# Editing a nanobody against a PadR regulator domain

The site on this bacterial target, Transcription regulator PadR N-terminal domain-containing protein, posed a mixed chemical problem. Greasy side chains lay among acidic and basic ones across helices, strands and loops, so a binder had to cover nonpolar surface without stranding charges. All structures and binding effects were computed predictions, not measurements.

Target: MIIDSFKNLTESMFYVLMAFYEKETFGTEIVEFITRVSNGRVPMGPGTLYTILSKFEEGGLIIEIAVEGRKRTYQITQKGRDVFDEEIRRLDEVLETAHSLKKRVDDHKV

Starting nanobody: QVQLQESGGGLVQAGGSLRLSCAASGSSVVGNIATWYRQAPGKQREWVATMDDGGKLFYASSVEGRFTLSRDNAKNTVYLQMNSLKPEDTAVYYCNLIANFRKYWGQGTQVTVSS

Co-folded model of the target and the binder:
């Protein structure tokens, strides 16, 4: 069961977790990934990134697996995968609700 | 309430061995994340080794091949077997458990390796 801290990820948190879902990675690589997959729509500053990484590590969604000088490489845990999967389900439900409303409203137009 | 108690530290000659224990209460070590860190005086805390929530083991390069993580589920205890100890291994060793999306720390145990 997922606790309230990770039930509703911000868009930035979701993209960071997505980067780790793909592979173990580190700071600059995460920024490059997010820029690419979001077509630059999701900006990621270093302060925001390190705040998100700290939160994920404290919560056990990612773990440190290597340290070389200042480069810290992390890997997603099973708990992190569960959080990511639940966010997908939540977003699917939101979209289903929105599509249903839109269809109902649009079908009543002349 | 989750509590962690480290033990097994002490003074040992270079080349010697110690086994550290991290006994947990209030939460299981099984299915959770256990990590050992160490900190020498005047230095930043250093990651040593992790057992992840699936039981997979990871080691810092400075200790790989010399240190081994293990677990006794019946005693709810994680162990760090430290072999071929070097003076640079001298530090306070802390165990850490992440359970229920929260991080818990022990008070630490001193390891001193003399030359």
């Amino acid at each position: 069961m997922i606790i309230d801290s990770f039930k509703n990820l911000t868009e930035s948190m979701f993209y960071v977790l997505m980067a780790f879902y793909e592979k173990e990675t580190f700071g600059t690589e995460i920024v490059e990934f997010i820029t690419r997959v979001s077509n630059g729509r999701v900006p990621m500053g270093p302060g925001t990134l390190y705040t998100i990484l700290s939160k994920f590590e404290e919560g056990g969604l990612i773990i440190e697996i290597a340290v070389e000088g200042r480069k810290r490489t992390y890997q997603i845990t099973q708990k992190g995968r569960d959080v990511f999967d639940e966010e997908i389900r939540r977003l699917d439900e939101v979209l289903e609700t929105a599509h249903s409303l839109k269809k109902r409203v649009d079908d009543h137009k002349v | 309430q989750v509590q962690l108690q480290e033990s097994g530290g002490g003074l040992v000659q270079a080349g010697g061995s110690l086994r550290l224990s991290c006994a947990a209460s209030g939460s299981s070590v099984v299915g959770n994340i256990a990590t050992w860190y160490r900190q020498a005086p005047g230095k930043q805390r250093e990651w040593v080794a992790t057992m992840d929530d699936g039981g997979k083991l990871f080691y810092a390069s400075s200790v790989e091949g010399r240190f081994t993580l293990s677990r006794d589920n019946a005693k709810n205890t994680v162990y760090l077997q430290m072999n071929s100890l070097k003076p640079e291994d001298t530090a306070v060793y802390y165990c850490n458990l992440i359970a229920n999306f929260r991080k818990y720390w022990g008070q630490g145990t001193q390891v001193t390796v003399s030359s």

Numbering was sequential along each chain, not by an antibody scheme. Each trial edited the incumbent, the best binder so far, and was compared with it.

## Trial 1: I33W

The predicted outcome of I33W was a large loss of binding. In CDR1, I33 had nestled against target G60, I63 and T77. The variant could not be placed reliably, perhaps because tryptophan was too bulky for that space. I33 stayed.

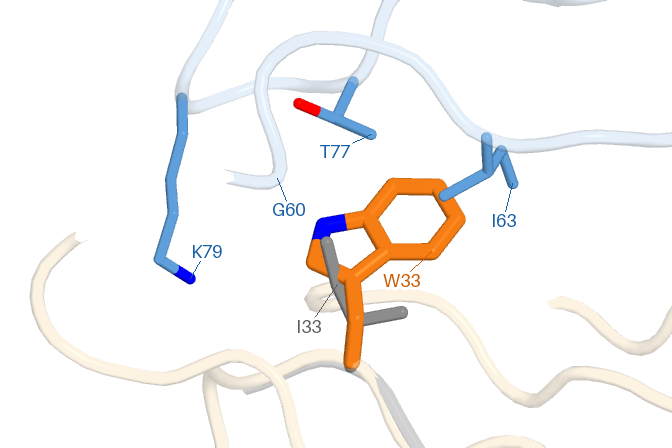
I33W laid onto the incumbent's pose near G60, I63 and T77, with the old side chain gray, the new orange and target residues blue. Here and below, any dashes link polar atoms that lie close in one sampled model; the description keeps to bonds found in a majority of the models.

## Trial 2: I98S and N100V

With I98S and N100V in CDR3, the modelled interaction was severely undermined. I98 had rested on target G60, while N100 only grazed target I3. Serine may have offered too little nonpolar cover, but the pose was uncertain and neither edit was isolated. Both were dropped.

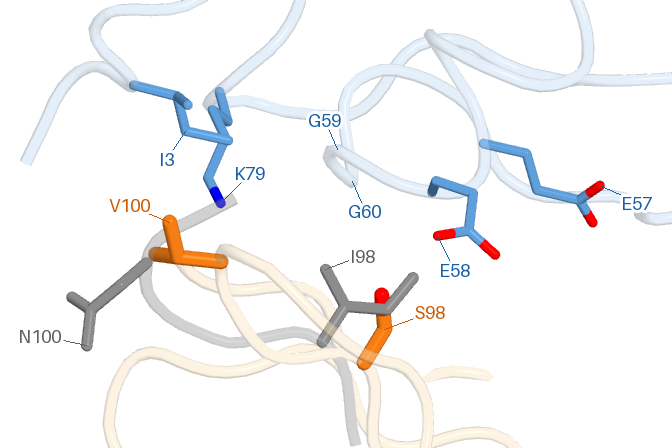
I98S and N100V near target I3, G59 and G60.

## Trial 3: T50Q and D53H

Relative to the incumbent, T50Q and D53H in CDR2 were predicted to strongly disfavor complex formation. T50 had skimmed target I63 and E64. D53 had hydrogen-bonded to the backbone of target Q78 and K79 and salt-bridged K79, an ion pair histidine cannot make. No dependable pose emerged to apportion the loss, and neither edit was kept.

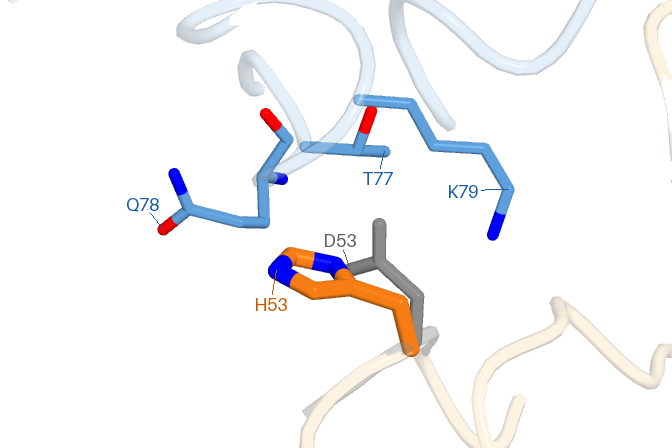
D53H laid onto the incumbent's pose near target T77, Q78 and K79.

## Trial 4: F58I and I98F

In this model, F58I and I98F left the binder far worse at binding. F58, in CDR2, had covered target strand residues I63, I65 and Q75. Losing that ring, or crowding target G60 with a new one at binder position 98, could have been responsible, though the geometry was unresolved. Both were discarded.

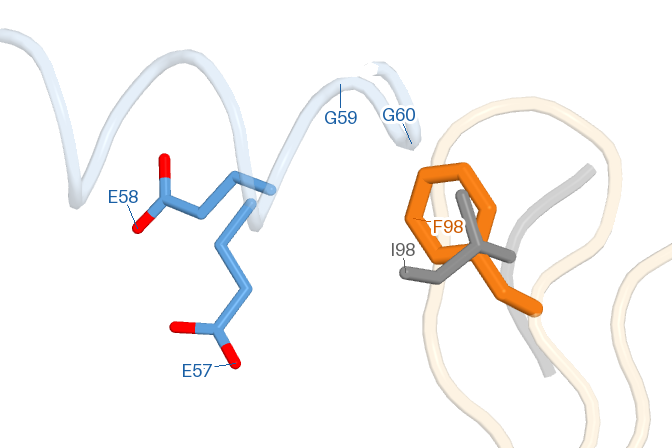
I98F near target E58, G59 and G60.

## Trial 5: D53H and I98H

Carrying D53H and I98H, the binder was expected to bind less readily. The edits removed the charge facing target K79 and put a polar ring where isoleucine had met target G60. Either might have mattered, and the variant's contacts were uncertain. The incumbent stood.

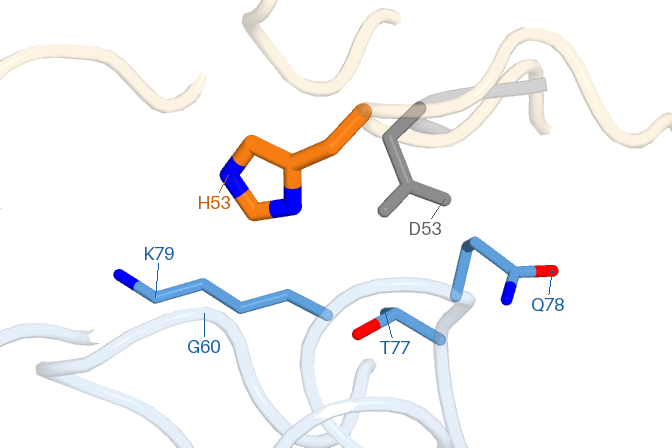
D53H near target T77, Q78 and K79.

## Trial 6: F101I and R102K

According to the model, F101I and R102K in CDR3 likely diminished binding greatly. F101 had sat among target I2, I3, F6, G59, L61 and V83, whereas R102 merely brushed target E58. Underfilling that hydrophobic patch seemed the likelier cause, but no trustworthy pose supported this. Neither edit was retained.

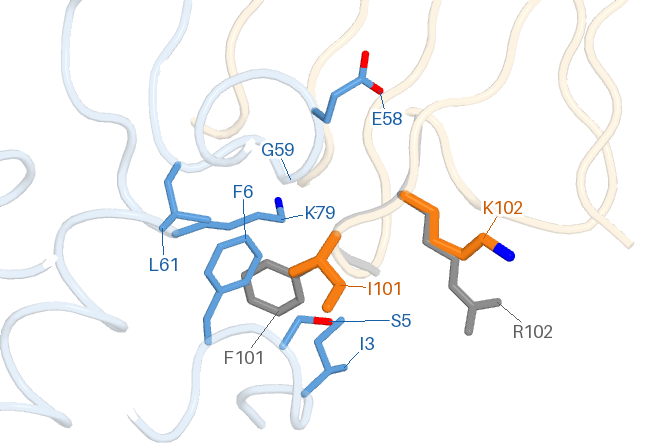
F101I and R102K laid onto the incumbent's pose near target I3, F6, E58 and L61.

## Trial 7: K103I

The computed outcome of K103I in CDR3 was a large loss of binding. K103 had made only glancing contact with target E57 and E58, too little to explain this, and the variant's placement was unclear. A positive charge near those acids may have helped even at a distance. K103 stayed.

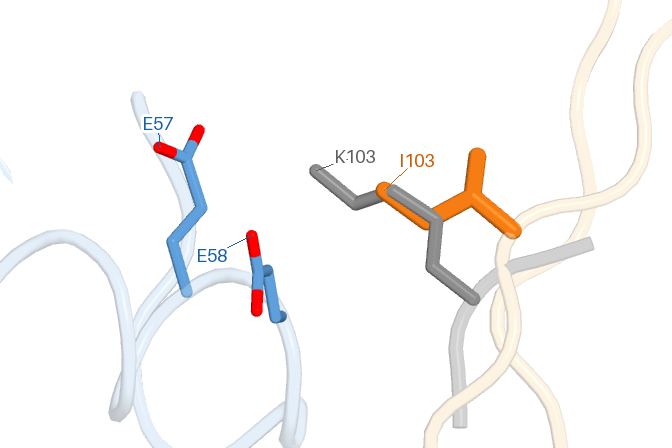
K103I near target E57 and E58.

## Trial 8: D53N

Due to D53N, the predicted interaction was undermined. Asparagine kept aspartate's size but could not salt-bridge target K79, and it is a weaker acceptor for backbone amides. Although the pose was unreliable, this lone edit suggested that the charge mattered. D53 stayed.

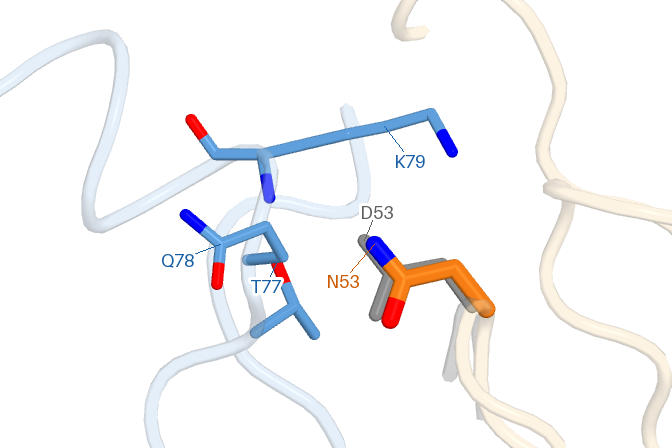
D53N laid onto the incumbent's pose near target T77, Q78 and K79.

## Trial 9: I98S and F101A

Compared with the incumbent, I98S and F101A seemed in the model to sharply disfavor complex formation. Both shortened side chains that had covered the target, at G60 and around F6 respectively. Lost nonpolar burial was a plausible cause, though no convincing pose resulted. Both were set aside.

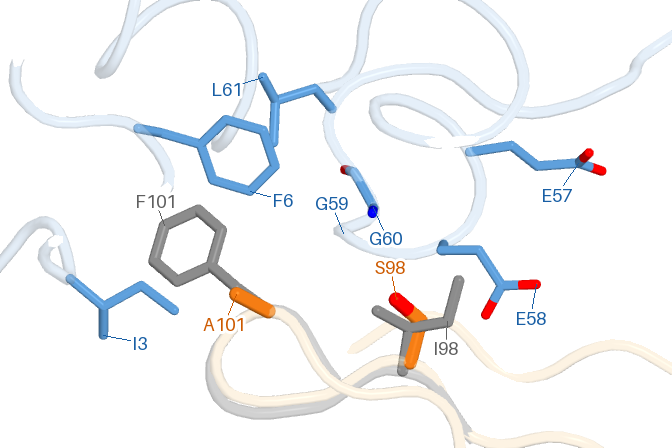
I98S and F101A laid onto the incumbent's pose near target I3, F6, G60 and L61.

## Trial 10: I98V and F101Y

In this model, I98V and F101Y left the binder far better at binding. Y101 kept phenylalanine's contacts and also reached target M1 and K79, while V98 lightly touched target E58, G59 and G60. Binder framework residue Y37 gained a hydrogen bond to target E57. An aromatic ring with a polar tip may have suited a greasy patch edged by lysine, but neither edit could be credited alone. The pair became the incumbent.

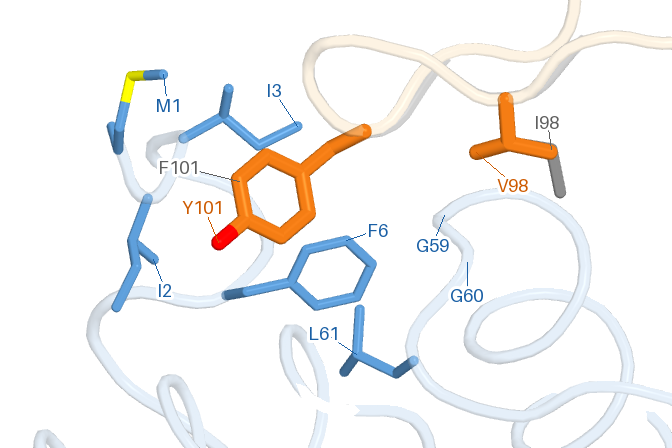
I98V and F101Y near target M1, I3, F6, G60 and L61.

## Trial 11: K103N

Bearing K103N, the binder was predicted to bind much less readily. In the new incumbent, K103 had salt-bridged target E57 and E58. Short, neutral asparagine could not replace those ion pairs, which probably accounted for the loss, though its position was uncertain. K103 stayed.

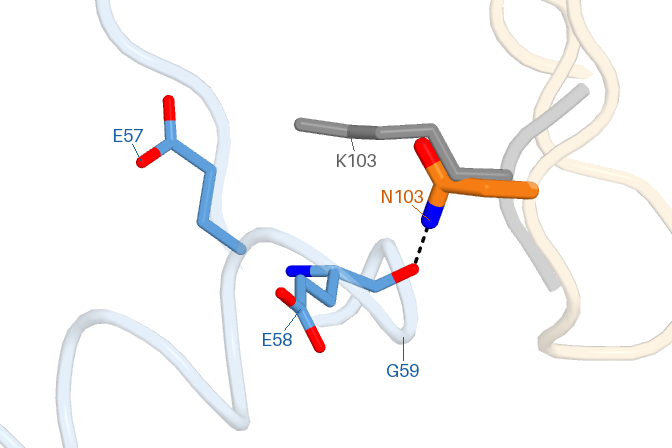
K103N near target E57, E58 and G59.

## Trial 12: K103R

From what the model said, K103R likely enhanced binding. Arginine kept the salt bridge and packing with target E58, and exchanged the E57 salt bridge for a hydrogen bond to that residue's backbone. Binder Y37 lost its bond to target E57. The broad guanidinium group may have compensated by engaging side chain and backbone together. K103R joined the incumbent.

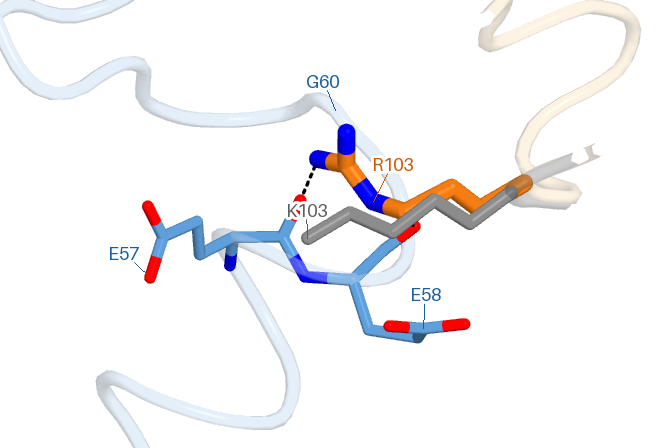
K103R near target E57, E58 and G60.

## Trial 13: G31R

The predicted outcome of G31R in CDR1 was no real change in binding. Both residues hydrogen-bonded to target K79 through their own backbone, and the added side chain made no new contact, which presumably explained the indifference. G31 stayed.

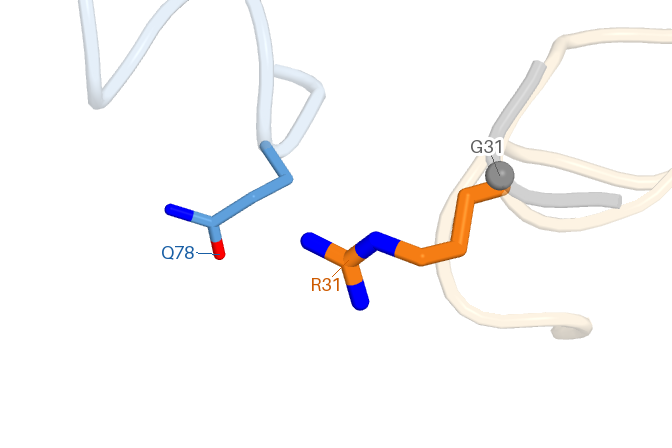
G31R near target Q78.

## Trial 14: G31R and R103Q

With G31R and R103Q, the modelled interaction was weakened. Q103 still lay against target E58 but lost the salt bridge and the bond to target E57's backbone. Since G31R alone had changed little, R103Q was the probable cause. Neither was kept.

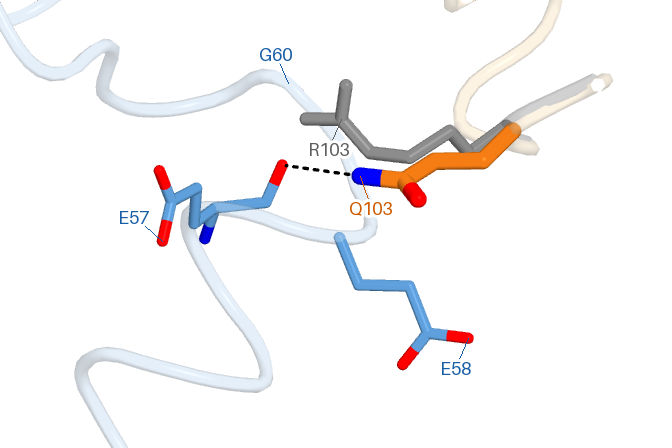
R103Q near target E57, E58 and G60.

## Trial 15: N32S and T50I

Relative to the incumbent, N32S and T50I were predicted to favor complex formation. In CDR1, S32 gave up asparagine's hydrogen bond to target K79. I50 only skirted target I63 and E64, where T50 had by then been resting against I63. Binder framework residue W47 gained a hydrogen bond to target E64, perhaps through a small shift, but the edited residues' own contacts did not explain the gain. Both edits entered the incumbent.

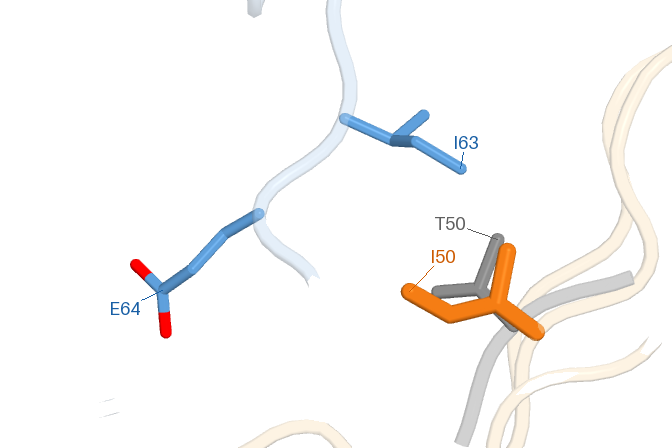
T50I near target I63 and E64.

## Trial 16: R102Y

In this model, R102Y left the binder no better or worse at binding. Tyrosine settled against target I3, which arginine had by then only grazed. That extra contact apparently added little, so R102 stayed.

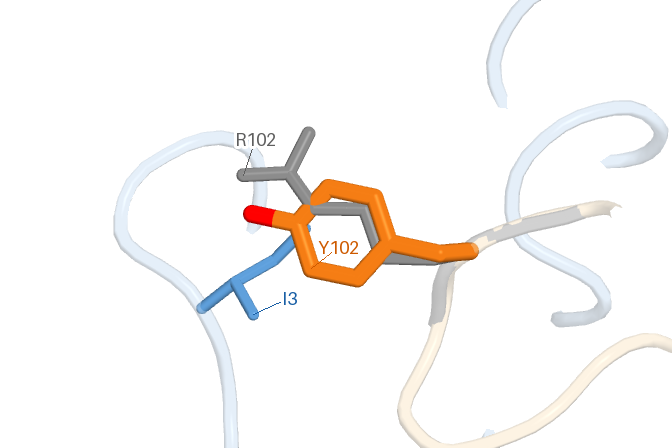
R102Y near target I3.

## The best design and what the target wants

The best design came from trial 15 and carried N32S, T50I, I98V, F101Y and K103R. It was predicted to bind far better than the starting nanobody, with a confidently modelled interface.

Final nanobody: QVQLQESGGGLVQAGGSLRLSCAASGSSVVGSIATWYRQAPGKQREWVAIMDDGGKLFYASSVEGRFTLSRDNAKNTVYLQMNSLKPEDTAVYYCNLVANYRRYWGQGTQVTVSS

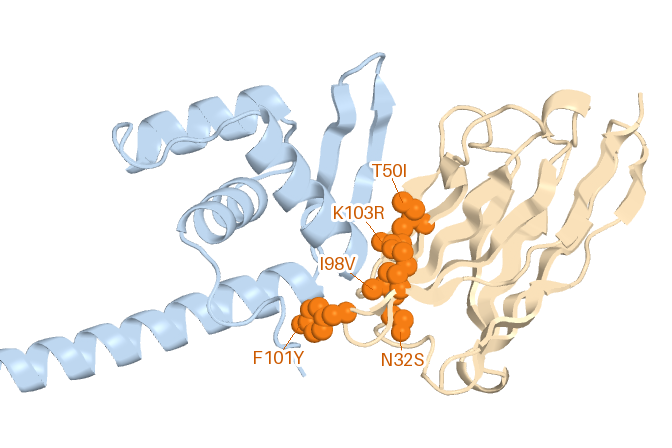
The final complex, with the target pale blue, the binder pale orange and side chains differing from the start as orange spheres.

The predictions favored a nonpolar core flanked by matched charges. In the binder, that meant an aromatic ring at 101, here tyrosine, over the target's I3, F6 and L61 patch, and compact aliphatic residues at 33 and 98 near target G60. Binder W47 and F58 covered the target's I63–I65 strand. Aspartate was favored at binder position 53 for target K79 and the adjoining backbone, and a cation at 103, preferably arginine, for target E57 and E58. Binder positions 31 and 102 each tolerated a very different side chain.

The predictions argued against neutralizing 53 or 103 and against tryptophan at 33. They also disfavored removing the rings at 58 or 101 and placing serine or a ring at 98, although that evidence came only from paired edits.